The target is restriction endonuclease subunit R from a Cryomorphaceae bacterium.

Target sequence: MEVLELNFPAEVAALVRHKQEQDQNLLWDPCRKKWLVATPEEWVRQHAISYLHLLGYSFALIQTESGLRTGFKEKRLDALVYKNTAPYILVECKAPSVKIDQRVFNQAFNYNQSLKAKYLYLTNGKQHIFWDVLGNKAVKSLPSASDPSS

Starting binder: SKEIEKELYEILREILTDASEEEIKDIFNQAIKYGNDEDIIYLMELMRELKAEGFTSEQLLERAKIEIAALKAVKEQ

Computed backbone of the complex, before any changes:
């Protein structure tokens, strides 16, 4: 039971749209406007997207499933939030069973060297690491969309 | 383990040539405080890889501080 529950504010779960179709669970991706298979990682990702929306980030400014061609090894980005026409928050999602550890941090940190987002958000739905890139430190929360950019 | 900890200290002294002894000890003490053997081995491998890629001692020191802050954040979850 606890393995299936995520550590997000209750309002986040209320925004996640899901349905069952022919014994398959589907999740609505409001950023790409399509239904996706509800894998454990997709479940986490859609909660993270809803959380970002509650912080004021428009779905139109959140890119999911990487179309980014940066020369990185064909790794798909989980989500990228834009602000003022530039990368702002790089999001890395893992299934709840995958621990957020140093290797997960470095994967996102290294990818961000070319992307230059101002924040990293690493989550498996139970653990949440918010990282201030310019400050080189963990922070207690992500900025809201209305906060001044650094 | 004591063996892995000794190896970490030796590597930090070898590669952080511009760092003060106090900075090296601070990095070392935080690594063993928050990291298990697997974390410490990963840190050593990362530092050696970055040095081989041509990172300067100053860049390696900066990255070591970043890694320690990240390790602390992960462990405090």
């Amino acid at each position: 039971m606890e393995v299936l529950e995520l550590n997000f504010p209750a309002e986040v779960a209320a925004l996640v749209r899901h349905k069952q179709e022919q014994d398959q669970n589907l999740l609505w991706d409001p950023c790409r406007k399509k239904w996706l298979v509800a894998t454990p990682e997709e479940w986490v990702r859609q909660h993270a997207i809803s959380y970002l929306h509650l912080l004021g980030y428009s779905f139109a400014l959140i890119q999911t499933e990487s179309g980014l061609r940066t020369g990185f090894k064909e790794k798909r980005l989980d989500a990228l939030v834009y602000k003022n026409t530039a990368p702002y928050i790089l999001v890395e999602c893992k299934a709840p069973s995958v621990k957020i550890d140093q290797r997960v941090f470095n994967q996102a940190f290294n990818y961000n060297q070319s992307l230059k987002a101002k924040y990293l958000y690493l989550t498996n739905g139970k653990q949440h690491i918010f990282w201030d890139v310019l400050g080189n430190k963990a922070v207690k929360s992500l900025p809201s969309a209305s906060d001044p950019s650094s | 383990s004591k063996e892995i900890e000794k190896e970490l200290y030796e590597i930090l002294r070898e590669i952080l040539t511009d760092a003060s002894e106090e900075e090296i000890k601070d990095i070392f003490n935080q690594a063993i405080k928050y990291g298990n053997d697997e974390d410490i081995i990963y840190l050593m491998e990362l530092m050696r890889e970055l040095k081989a890629e041509g990172f300067t001692s100053e860049q390696l020191l900066e990255r070591a501080k970043i890694e320690i802050a990240a390790l602390k954040a992960v462990k405090e979850q």

All structures and outcomes here are computed, not measured, with each effect inferred by comparing predicted interfaces.

What happens if the starting binder, our reference, receives I66→V + A69→V + L71→V? All three lie on helix 4: I66 rests against target F105, F109, W131 and N136, A69 meets target W131, and L71 has a backbone hydrogen bond with target Q102. The candidate is predicted to be severely damaging, and it has no reliable placement on the target. Valine branches close to the backbone and suits helices poorly, so three together may unsettle this one.

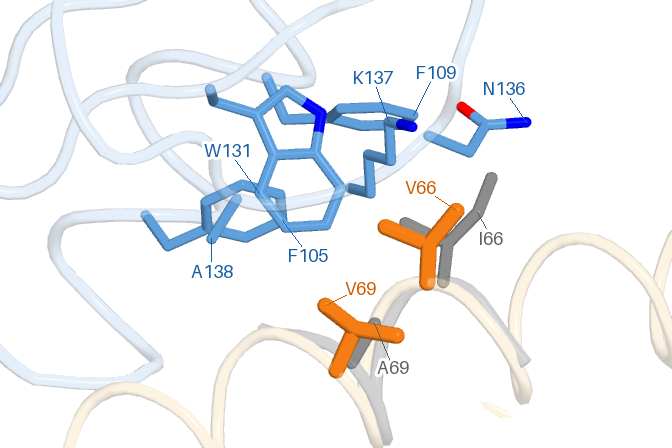
I66→V and A69→V are overlaid on the reference pose near target F105, F109 and W131, with old side chains gray, new ones orange and target residues blue. Throughout, dashed lines are the polar contacts of just the one model drawn; the discussion ignores those that don't recur across predictions.

How do two positive charges, A73→K + Q77→R, fare at the binder's end? A73 on helix 4 grazes target I129 and A138, while the terminal Q77 lies against target Q127 and I129 and hydrogen-bonds to the backbone of H128. The pair is computed to be highly unfavorable. The binder docks differently, its lysine brushing target F72 and its arginine finding no lasting partner. Long charged side chains may fit the original site poorly.

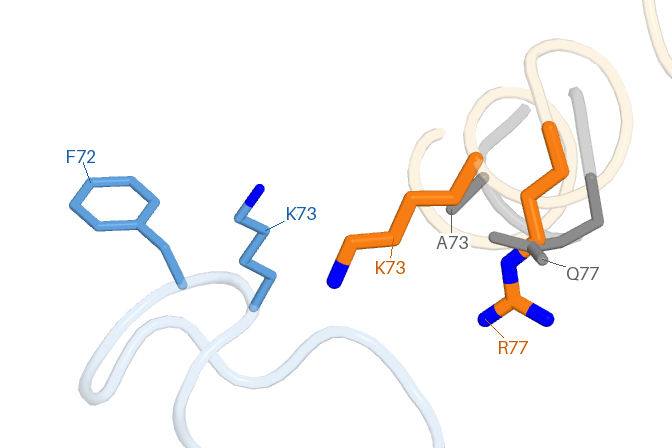
Q77→R and A73→K appear with target F72 and K73, the reference overlaid on the candidate's pose.

Now consider I66→W + E67→F + Q77→N: what would you expect? I66 faces the target's aromatic patch of F105, F109 and W131, its neighbor E67 hydrogen-bonds to target Q102 and N106, and Q77 reaches target H128. These substitutions are predicted to be very damaging. No dependable pose emerges, so crowding by the two large rings is only a guess.

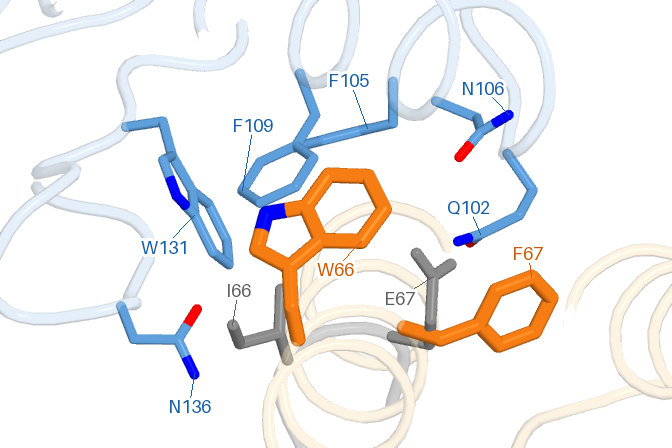
I66→W and E67→F are shown with target Q102, F105, N106, F109 and W131.

What about R63→H + A69→F? From helix 4, R63 hydrogen-bonds to target N106 and N110 and leans on F109, while A69 touches target W131. The result is computed to be strongly unfavorable, leaving the binder's position uncertain. Histidine lacks arginine's reach, and phenylalanine may need more room than the tryptophan allows. Either could be responsible.

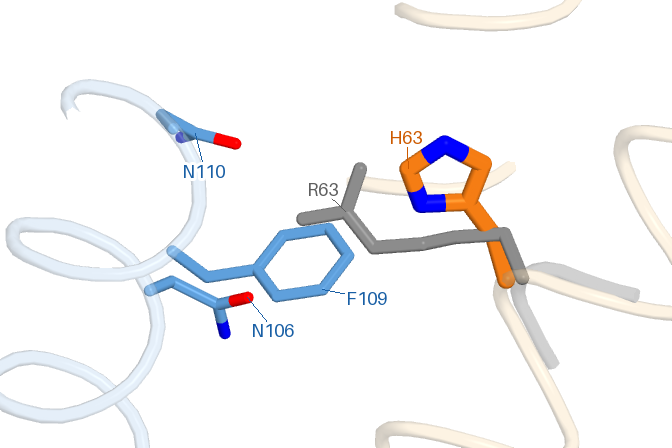
R63→H is overlaid on the reference pose beside target N106, F109 and N110.

Where does Y42→A + E62→T + E67→Y lead? Y42 on helix 3 contacts target Q102, R103 and N106, hydrogen-bonding to the last. On helix 4, E62 skims target N136 and E67 bonds to target Q102 and N106. This candidate is predicted to be heavily damaging. Neither A42 nor T62 holds a contact, while Y67 keeps the backbone bond and lies against target Q102 and N106. Losing the broad ring at position 42 is a plausible cause, though it is not isolated here.

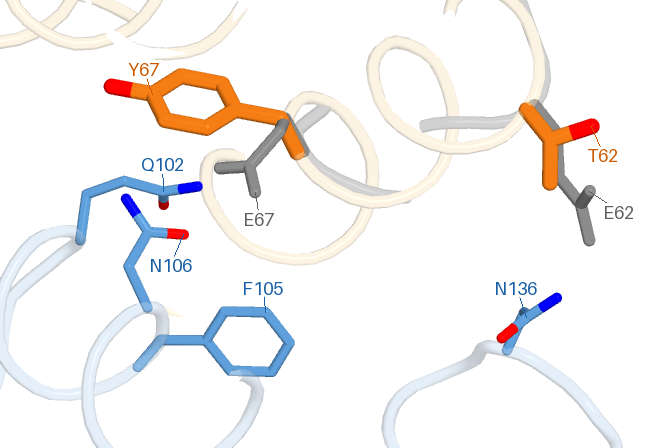
E67→Y and E62→T are drawn with target Q102, F105, N106 and N136.

Suppose the substitutions are R63→Q + E67→F + Q77→E: what then? All three original residues form hydrogen bonds, between them reaching target Q102, N106, N110 and H128. The combination is computed to be very unfavorable, and no trustworthy complex results. Altering so many polar contacts at once may leave too little to orient the binder.

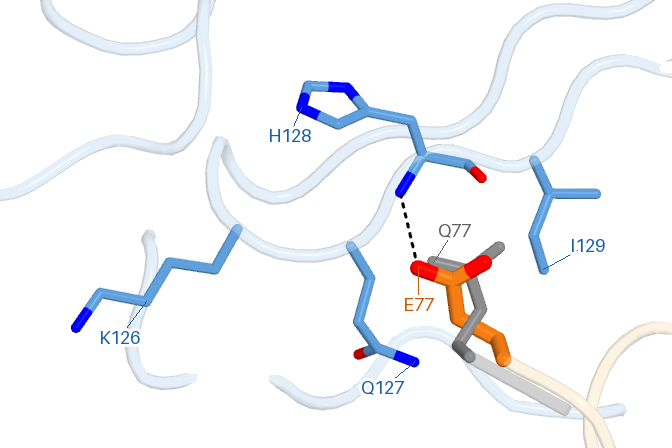
Q77→E is shown beside target K126, Q127, H128 and I129.

What follows from E38→Y + I66→R? E38 on helix 3 has no regular target partner, whereas I66 sits on the target's aromatic patch. The pair is predicted to be severely damaging, with no clear docking position. Arginine can stack on aromatic rings, but it is probably a poor replacement for a compact hydrocarbon here, and the other substitution may contribute.

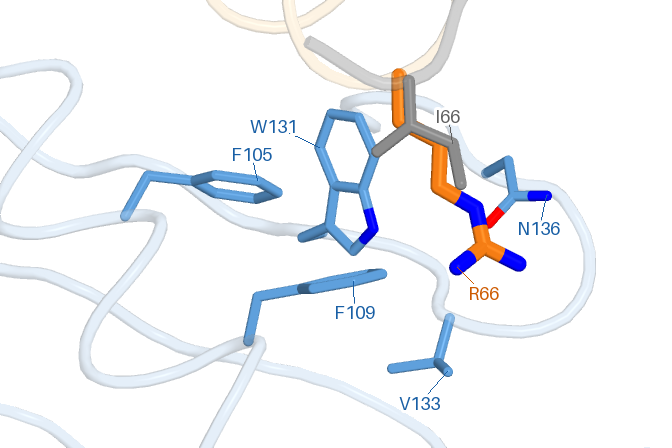
I66→R is overlaid on the reference pose among target F105, F109, W131 and N136.

How would you judge L46→I + A73→R? L46 on helix 3 makes no consistent target contact, and A73 only just reaches target I129 and A138. The effect is computed to be strongly unfavorable. Without a reliable pose, contacts cannot explain it, although the earlier candidate with lysine also suggests limited room at position 73.

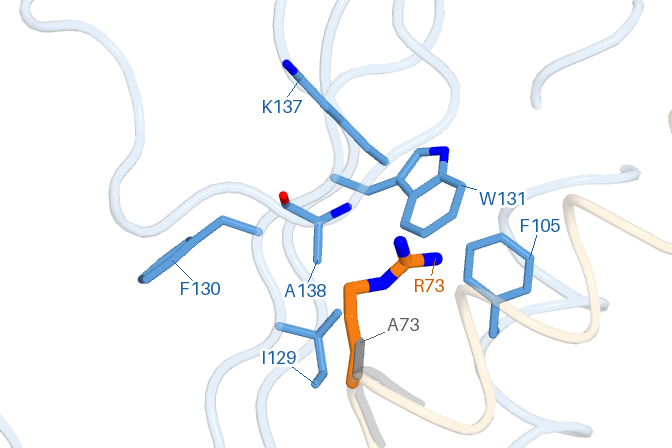
A73→R is overlaid on the reference pose near target I129, W131 and A138.

What does Y42→L + A70→S + L71→Y do? Y42 and L71 both meet target Q102, Y42 also bonds to target N106, and A70 on helix 4 nestles against target F105 and W131. Together the substitutions are predicted to be highly damaging. L42 still touches target Q102 and R103 but loses N106. S70 keeps its aromatic neighbors and hydrogen-bonds to target Q102, which binder Y71 and V74 now lie against. Binder I66, however, loses target F105 and W131, and binder R63 its bond to N106. The helix may have shifted, with the new contacts failing to repay the lost hydrophobic packing.

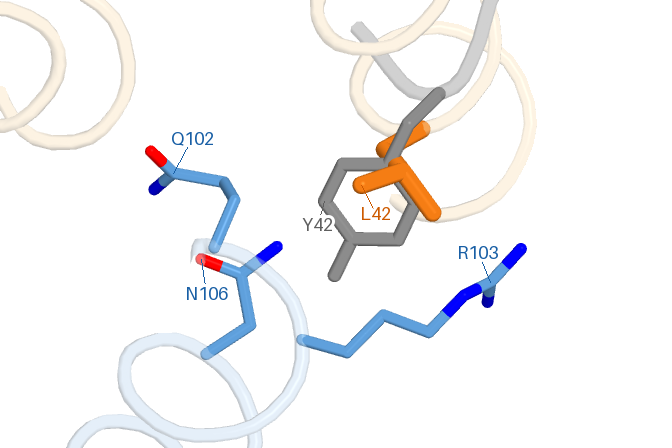
Y42→L is drawn with target Q102, R103 and N106.

And Y42→F + I66→R + A73→W? In the reference, Y42 bonds to target N106, I66 covers the aromatic patch, and A73 lightly meets target I129 and A138. This set is computed to be very unfavorable. The binder relocates: F42 meets target R32 and K33, R66 forms a salt bridge with target E65, and W73 rests on target L68. The move suggests that the altered face no longer matches its original site.

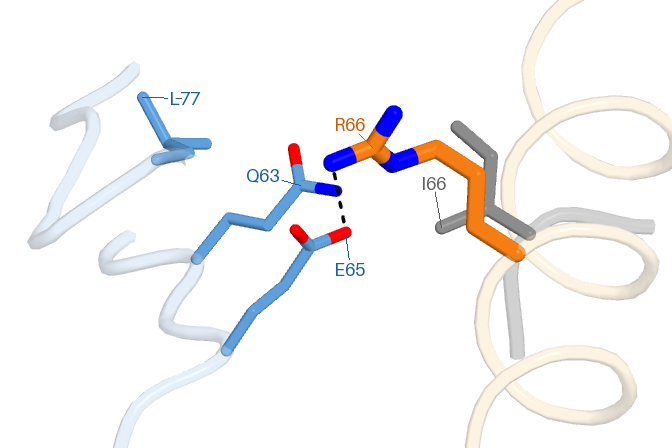
I66→R appears with target Q63, E65 and L77, the reference overlaid on the candidate's pose.

What comes of L43→F + L50→Y, two helix 3 positions with no stable target contact? The pair is predicted to be advantageous and becomes the reference. F43 still has no target partner, while Y50 just reaches target N110. Binder V74 gains contact with target I100, and Y42 keeps its hydrogen bond to target N106 but no longer packs there. Tyrosine may extend the interface toward a polar partner, or the rings may adjust how the binder's helices sit together.

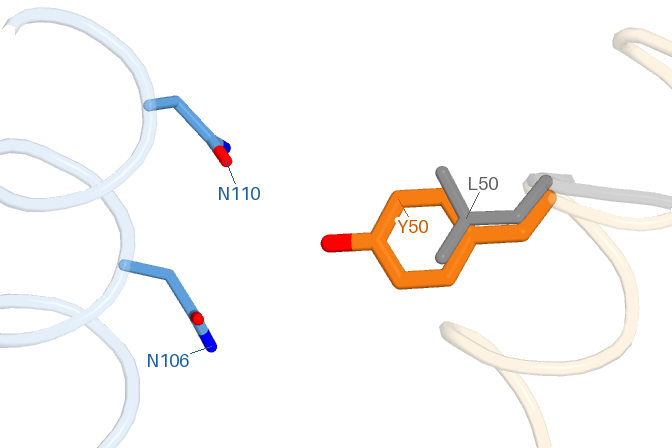
L50→Y is shown near target N106 and N110.

How does this reference respond to Y42→E + R63→L? Y42 lies on target Q102 and R103, R63 lies on target F109, and together they hydrogen-bond to the target's N106 and N110. The change is computed to be strongly unfavorable, yielding no credible pose. Each original residue combines packing with hydrogen bonding, which the shorter replacements probably cannot reproduce.

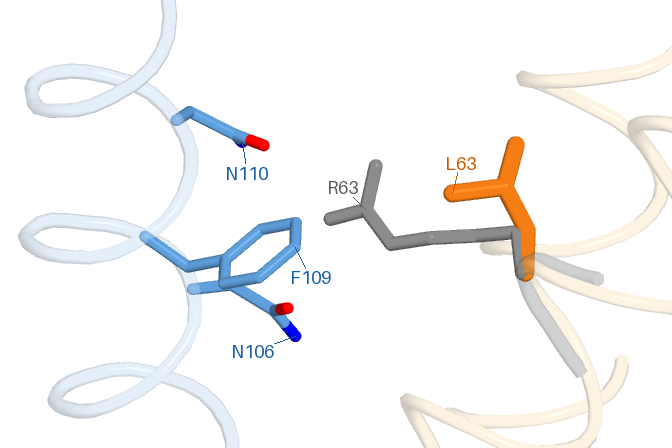
R63→L is overlaid on the reference pose beside target N106, F109 and N110.

What should we expect of Q30→I + F55→W + E67→A? Binder Q30 on helix 2 and F55 in a loop lack regular target contacts, while E67 bonds to target Q102 and N106. The candidate is predicted to be tolerated, about level with the reference, which stays. A67 only grazes target Q102. The bonds from binder R63 to target N110 and from binder L71 to target Q102 disappear, while binder D39 gains a backbone bond with Q102. The glutamate therefore seems dispensable, at least in this combination.

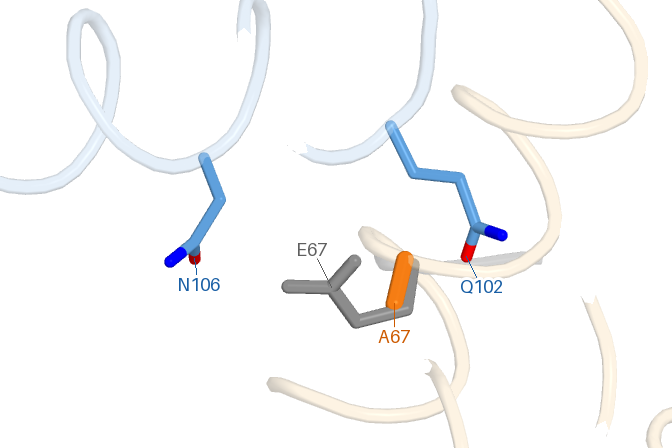
E67→A is drawn with target Q102 and N106.

Which way does T17→P + E62→K + V74→I go? T17 is in a binder loop with no target partner, E62 skims target N136, and V74 on helix 4 contacts target I100, D101 and I129. This candidate is computed to be favorable, and all three substitutions join the reference. I74 lies against target D101, Q102 and I129, K62 still only skims N136, and P17 stays out of the interface. Isoleucine may fill its site more fully, or proline may stiffen the loop, but no substitution can be credited alone.

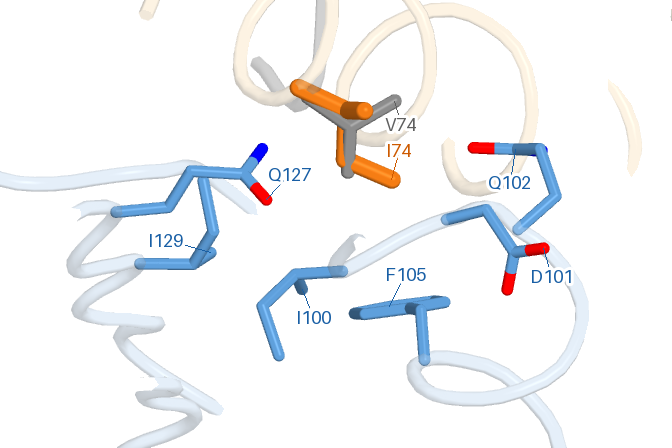
V74→I is shown among target I100, D101, Q102 and I129.

What is the effect of I15→V + L46→Q + M47→L? I15 on helix 1 and M47 on helix 3 have no persistent target contact, and L46 now brushes target N106. The set is predicted to be essentially neutral and is not carried forward. Q46 brushes the same asparagine, and the other two remain without partners. Binder R63 loses its bond to target N106, and E67 its bonds to target Q102, suggesting that these particular bonds can be spared.

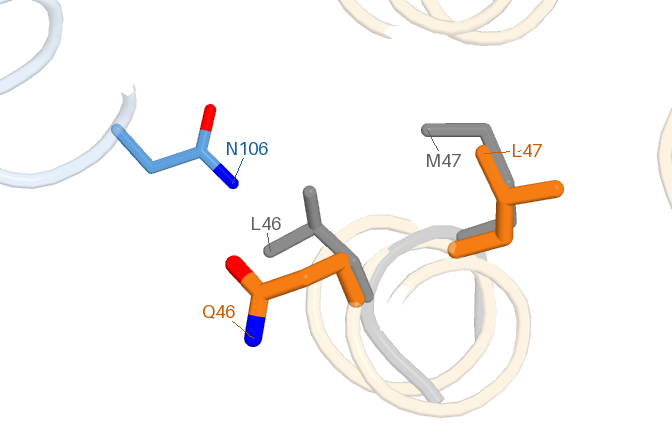
L46→Q and M47→L are drawn with target N106.

How about R63→S + L71→S + Q77→L? R63 engages target N106, F109 and N110, L71 rests on target Q102 and has a backbone bond with it, and Q77 meets target H128 and I129. The trio is predicted to be severely damaging. S63 loses touch with the target, and S71 retains only the backbone bond. L77 trades its hydrogen bond for packing against target I100, Q127 and I129, while binder I74 loses I129. Removing all of the arginine's contacts is a likely contributor, though the other losses may matter too.

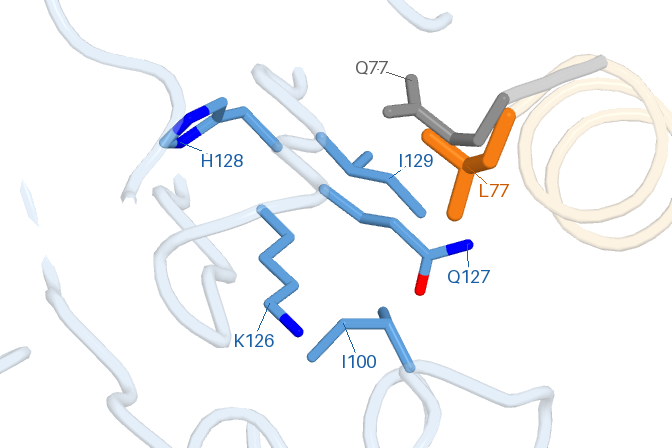
Q77→L is shown beside target I100, Q127, H128 and I129.

The best design overall carries L43→F + L50→Y and T17→P + E62→K + V74→I. It is computed to be favorable relative to the start, with a confidently predicted interface in which binder Y50 hydrogen-bonds to target N110.

Final binder: SKEIEKELYEILREILPDASEEEIKDIFNQAIKYGNDEDIIYFMELMREYKAEGFTSEQLLKRAKIEIAALKAIKEQ

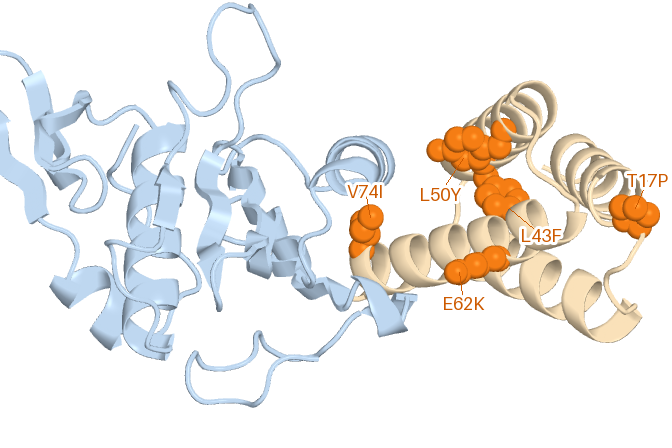
The whole final complex shows the target in pale blue and the binder in pale orange, with side chains that differ from the start as orange spheres.

So what does this target want? The predictions favor a binder helix that lays compact hydrophobic residues, I66, A69 and A70, on the patch formed by target F105, F109 and W131, with I74 extending to target D101, Q102 and I129. Around that center they favor side chains that both pack and hydrogen-bond: Y42 at target Q102, R103 and N106, R63 at target N106, F109 and N110, and Q77 at target H128 and I129. Binder Y50 and L71 add contacts with target N110 and Q102 respectively, while position 67 appears able to accept alanine.

The predictions disfavor candidates that replace binder Y42, R63 or Q77, put large rings or arginine at 66, add rings at 67 or 69, enlarge A73, or load helix 4 with valines. Because the substitutions came in groups, these warnings apply most firmly to the combinations tried. Both predicted gains keep the central residues in place and change the rim of the interface and the scaffold behind it.